Side-chain substitutions in a nanobody against a Campylobacter toxin

The target is the RelE/ParE family toxin of a Campylobacter toxin-antitoxin system.

Target sequence: MNYEIIIDTKPNSFLKKLAKTTPKDFNKIDGFLKRLESIQEPLKLPNCTKLVAFSDNRYRWRLGNHRIIAIIAKNQIQIIHIAKRDEKTYG

Starting nanobody, numbered sequentially along the chain: EVQLVESGGGLVQPGGSLRLSCVGSGRTDSIYTMGWYRQAPGQEPEFLARITQIGSTKYADSVKGRFTISRDLAKSTVYLQMDYLKPEDTAVYYCNAKLLESPVDAWGQGTQVTVSS

Every statement about binding here rests on an assessment of predicted structures, so structures and outcomes alike are computed rather than measured.

Design 1 changes I to H at position 54, in CDR2 of the starting nanobody, and is expected to be a weaker binder. Neither version can be placed reliably on the target, so no contacts explain the difference. The starting sequence remains the template, meaning the best design so far, on which each new design is built and against which it is judged.

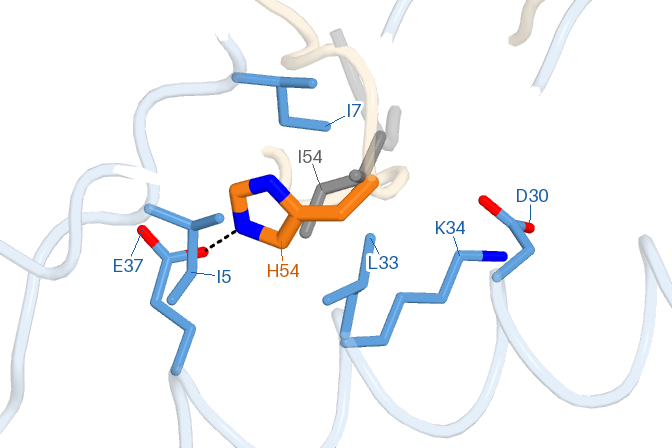
I to H at position 54, with the old side chain in gray, the new one in orange, and target residues including I5, L33 and K34 in blue. Throughout, dashed lines are the polar contacts of just the one model drawn; the discussion ignores those that don't recur across predictions.

Design 2 changes Y to S at position 32, in CDR1. By the model, it is about as likely to bind as the template. The binding position is uncertain with or without the aromatic ring, and the tyrosine stays.

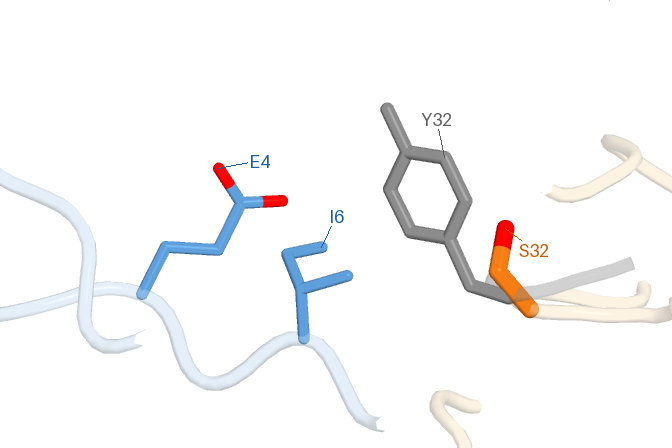
Y to S at position 32, with target residues E4 and I6.

Design 3 combines Q to S at position 53 and S to R at position 56, in CDR2, with S to G at position 102 and P to Y at position 103, in CDR3. A weaker binder is expected. There is still no dependable complex to inspect, and the decline cannot be assigned to any one of the four substitutions.

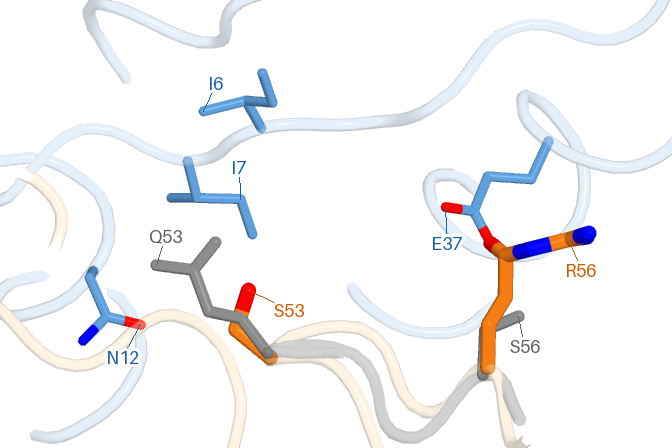
Q to S at position 53 and S to R at position 56, with target residues I6, I7, N12 and E37.

In design 4, L to F at position 100, in CDR3, makes binding less likely by the model. Phenylalanine is larger and flatter than leucine, but with neither nanobody settling on the target, the cause remains open.

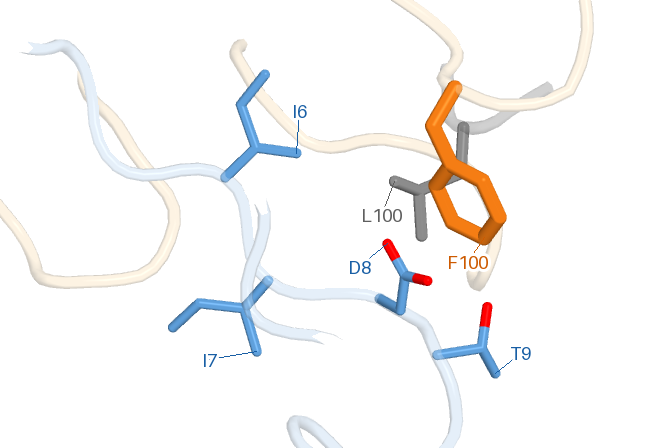
L to F at position 100, with target residues I6, I7, D8 and T9.

Design 5 changes T to D at position 28 and S to R at position 30, in CDR1, along with I to V at position 54 and S to T at position 56, in CDR2. It is expected to be a stronger binder and becomes the template. Unlike the starting nanobody, it takes up a defined position on the toxin. Its D28 forms a salt bridge with target K16, while its R30 grazes target T9. Its V54 rests against target I5, L33 and K34, and its T56 both hydrogen bonds to and lies against target E37. An acid opposite a lysine and a valine on a largely nonpolar patch are sensible pairings, but the substitutions arrive together and none can take the credit alone.

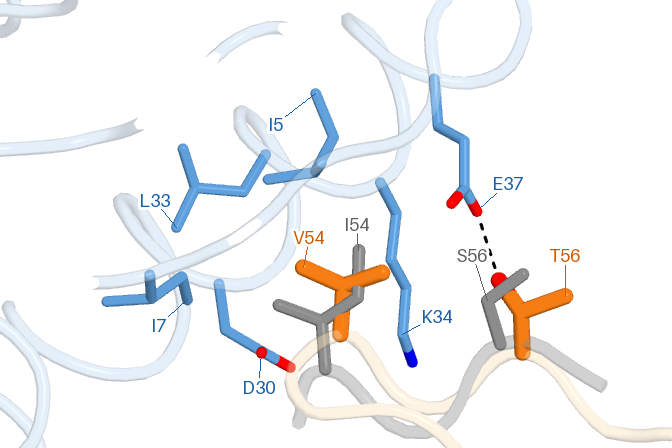
I to V at position 54 and S to T at position 56, with target residues including I5, L33, K34 and E37.

Design 6 changes Y to I at position 32 and is more likely to bind, by the model. The tyrosine lies against target I6, whereas the isoleucine only brushes target I6 and I7. A hydrogen bond between nanobody D29 and target S13 also disappears. The contacts therefore do not explain the gain, although a compact aliphatic side chain may fit here more easily than a ring. This design becomes the template.

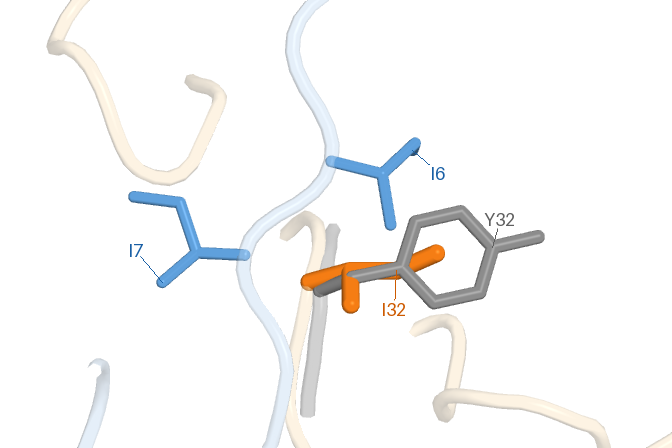
Y to I at position 32, with target residues I6 and I7.

Design 7, with Q to L at position 53, is expected to be a much weaker binder. The template's glutamine sits against target I7 and hydrogen bonds to its backbone, while the leucine variant has no reliable placement. Leucine offers similar bulk but no polar group, which suggests that the hydrogen bond helps hold the nanobody in register.

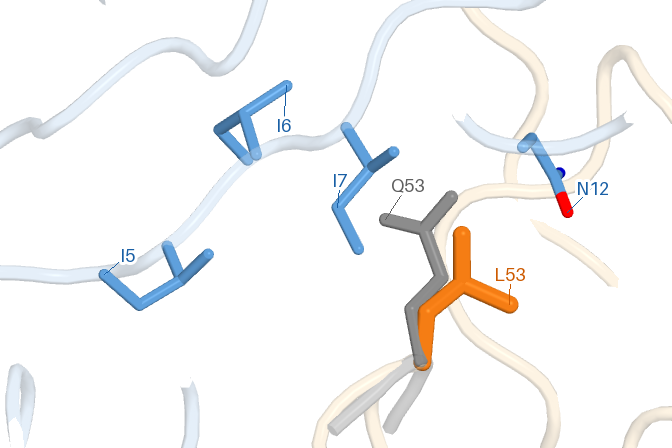
Q to L at position 53, with target residues I5, I6, I7 and N12.

Design 8 changes L to R at position 100, and the model finds it far less likely to bind. The leucine lies against target D8. An arginine might seem a natural partner for that acid, yet the complex loses its defined arrangement. A nearby opposite charge does not guarantee a salt bridge, and the long, charged side chain may simply fit this spot poorly.

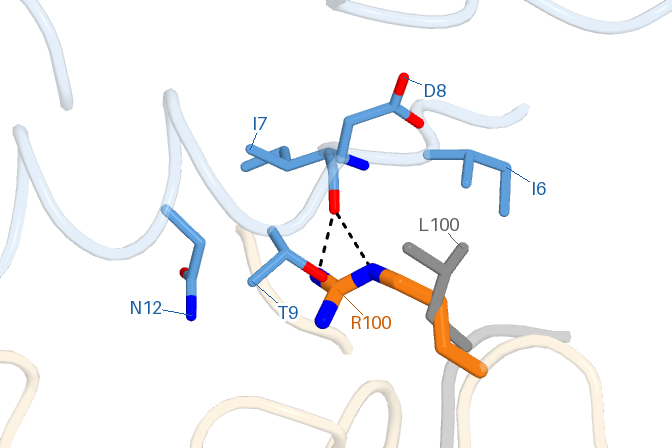
L to R at position 100, with target residues including D8, T9 and N12.

With L to S at position 100, design 9 is expected to be a weaker binder. The serine gains a hydrogen bond to target T9 but gives up the leucine's packing against target D8. Elsewhere, nanobody L73 loses its contact with target L15. One new hydrogen bond apparently does not repay the lost packing, and the template keeps L100.

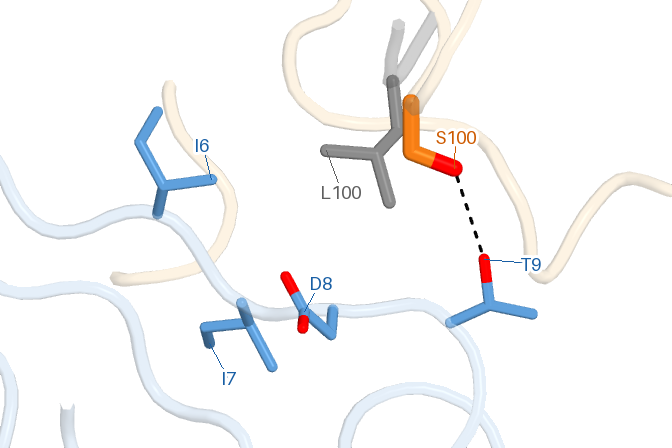
L to S at position 100, with target residues I6, I7, D8 and T9.

Design 10 changes D to N at position 28. Binding becomes far less likely, by the model. The aspartate forms a salt bridge with target K16, and the asparagine variant cannot be placed with confidence. Because asparagine has nearly the same size and shape but is neutral, this comparison points to the negative charge as the feature that matters.

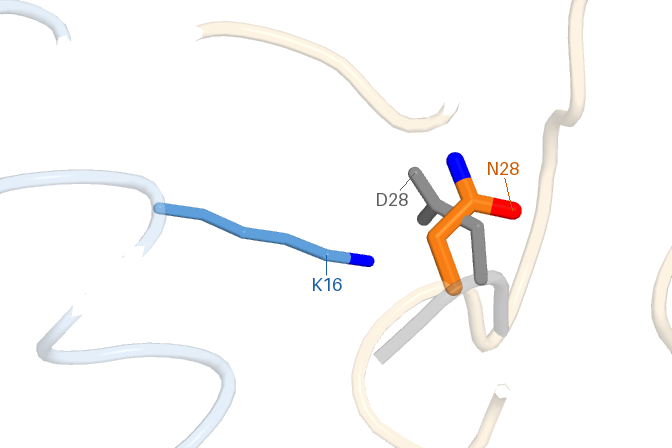
D to N at position 28, overlaid on the template's pose, with target residue K16.

Design 11 changes I to V at position 32 and is expected to be a weaker binder. The isoleucine just reaches target I6 and I7, but valine, one carbon shorter, keeps no consistent contact with the toxin. Together with design 6, this suggests a preferred size, smaller than tyrosine yet long enough to meet the surface.

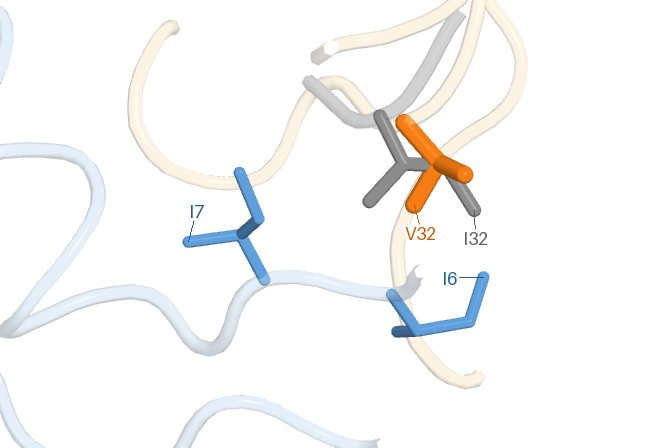
I to V at position 32, with target residues I6 and I7.

Design 12 introduces G to K at position 55, in CDR2, and by the model it is more likely to bind. The glycine makes only glancing contact with target K34, whereas the lysine forms a salt bridge with target D30. In exchange, two nanobody framework contacts disappear: the salt bridge from R71 to that same target D30, and the packing of L73 against target K16. The lysine seems to take over the role of R71, though the contacts alone do not show why the trade is favorable. This design is the new template.

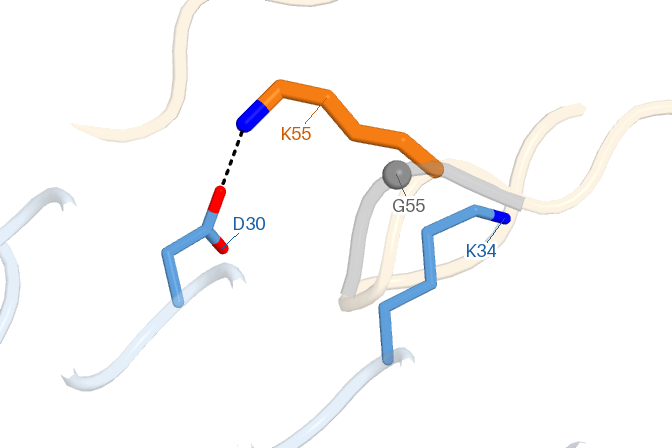
G to K at position 55, with target residues D30 and K34.

In design 13, D to Y at position 29, in CDR1, is expected to give a much weaker binder. The aspartate rests on target T9, and its backbone hydrogen bonds to target N12. With tyrosine, no dependable binding position remains. The backbone could in principle make the same bond, so the bulky ring may instead crowd the site or alter the shape of the loop.

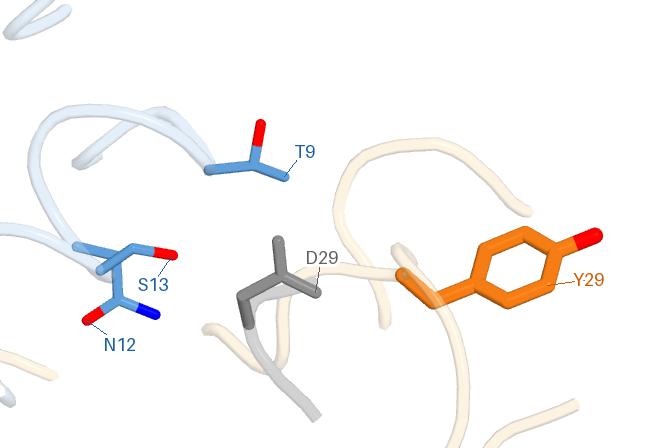
D to Y at position 29, overlaid on the template's pose, with target residues T9, N12 and S13.

Design 14 changes E to G at position 101, in CDR3. It is expected to be a stronger binder and takes over as the template. The glutamate only skims target Q78, and the glycine has no lasting contact, so no new interaction accounts for the gain. Removing a charge with no partner on the target, or letting the loop bend more freely, may help.

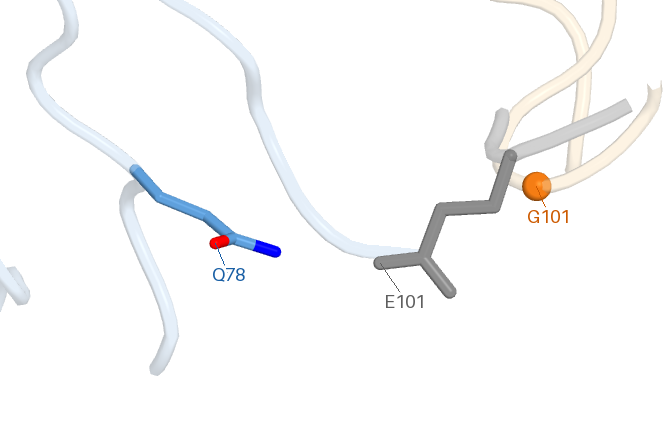
E to G at position 101, with target residue Q78.

Design 15, with R to I at position 30, is far less likely to bind, by the model. The arginine makes light contact with target T9, the isoleucine sits more fully against it, and nanobody L73 regains its contact with target K16. These added contacts do not explain the large decline. Arginine may contribute through its charge or its compatibility with solvent, and it stays in the template.

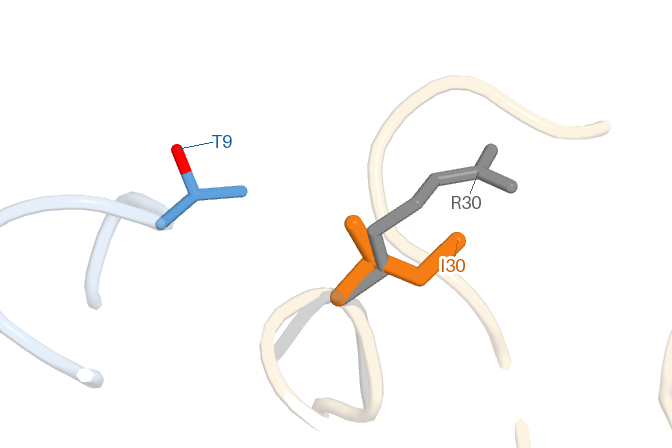
R to I at position 30, with target residue T9.

Design 16 changes D to L at position 29, and a much weaker binder is expected. The template's contacts with target T9 and N12 give way to an uncertain placement. Both an aromatic and an aliphatic replacement have now had this effect, suggesting that the position favors the small size or the charge of aspartate.

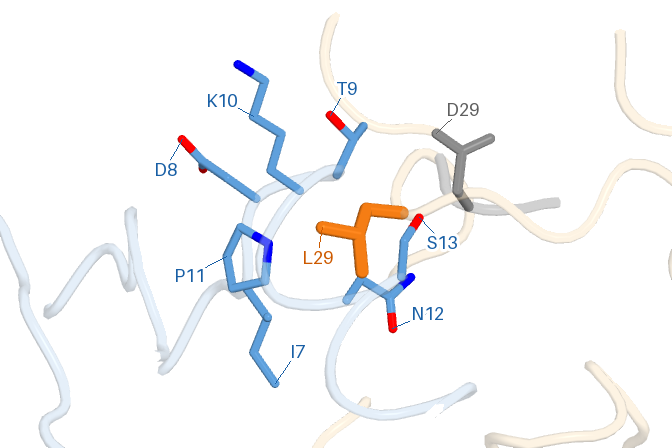
D to L at position 29, overlaid on the template's pose, with target residues including T9, N12 and S13.

Design 17 combines D to L at position 29, R to M at position 30, I to V at position 32 and L to F at position 100. The model finds it far less likely to bind. In the template, D29 meets target T9 and N12, R30 brushes target T9, I32 now lies against target I6, and L100 rests on target D8. The variant has no settled position. The leucine at position 29 could be enough to cause this, as design 16 shows, but the shares of the four substitutions cannot be separated here.

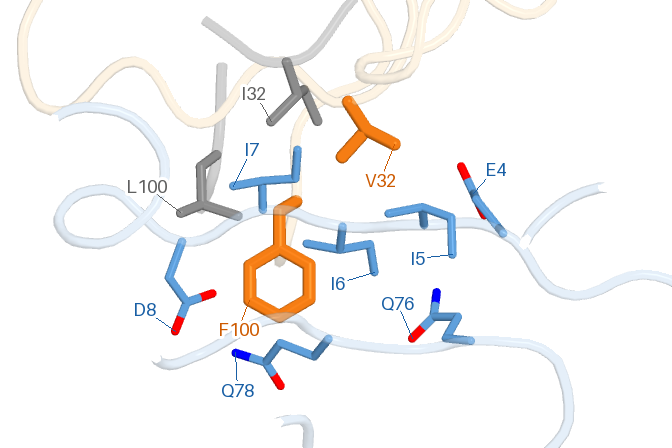
L to F at position 100 and I to V at position 32, with target residues including I6, I7 and D8.

Design 18 changes K to S at position 55 and is expected to be a stronger binder. The lysine's salt bridge with target D30 is lost, and the serine makes a backbone hydrogen bond to target K34. In the nanobody framework, R71 recovers its salt bridge with target D30, L73 again meets target K16, and A74 gains contact with target A19. A plausible reading is that the short, neutral serine adds a bond of its own while leaving the target's acid free for R71. The substitution is kept.

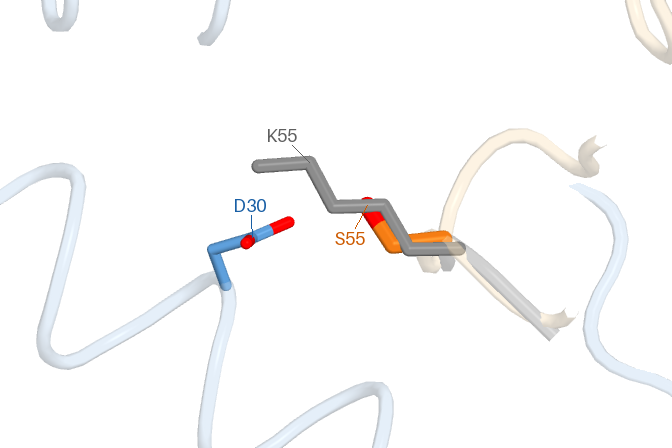
K to S at position 55, with target residue D30.

Design 18 is the best overall. It has a confidently predicted interface and is expected to be a much stronger binder than the starting nanobody, from which it differs by carrying D28, R30, I32, V54, S55, T56 and G101.

Final sequence: EVQLVESGGGLVQPGGSLRLSCVGSGRDDRIITMGWYRQAPGQEPEFLARITQVSTTKYADSVKGRFTISRDLAKSTVYLQMDYLKPEDTAVYYCNAKLLGSPVDAWGQGTQVTVSS

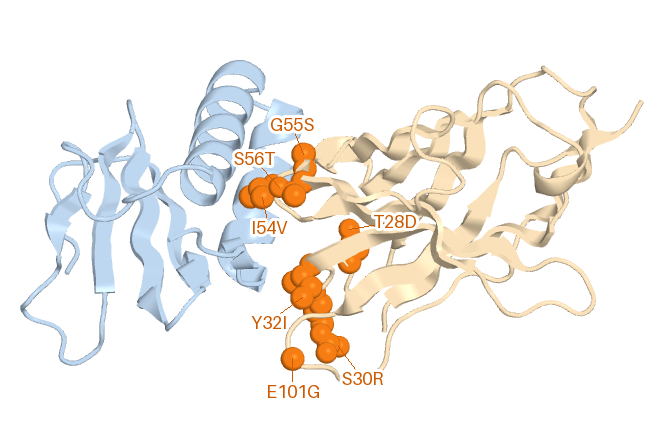
The whole final complex, with the target in pale blue, the nanobody in pale orange, and the side chains that differ from the start as orange spheres.

For this target, the predictions favor an interface carried mainly by CDR1, CDR2 and the neighboring framework. In CDR1, they favor a negative charge at position 28 opposite target K16, aspartate at position 29 beside target T9 and N12, arginine at position 30 against target T9, and a medium-sized aliphatic residue, isoleucine, at position 32. In CDR2, they favor glutamine at position 53 to bond with the backbone of target I7, and a small serine over lysine at position 55. Valine at position 54 on target I5, L33 and K34, and threonine at position 56 on target E37, also suit the modelled site, although neither is tested alone.

The framework contacts likewise appear worth preserving, though no design varies those residues. Nanobody R71 pairs with target D30, L73 lies against target L15, K16 and F26, A74 meets target A19 and K20, and S76 hydrogen bonds to target K16. In CDR3, the predictions favor leucine at position 100 against target D8, with glycine beside it at position 101. They weigh most heavily against neutralizing position 28, placing tyrosine or leucine at position 29, putting an aliphatic residue at position 30 or 53, and introducing arginine at position 100. Shortening the side chain to valine at position 32 or serine at position 100 carries a smaller predicted cost.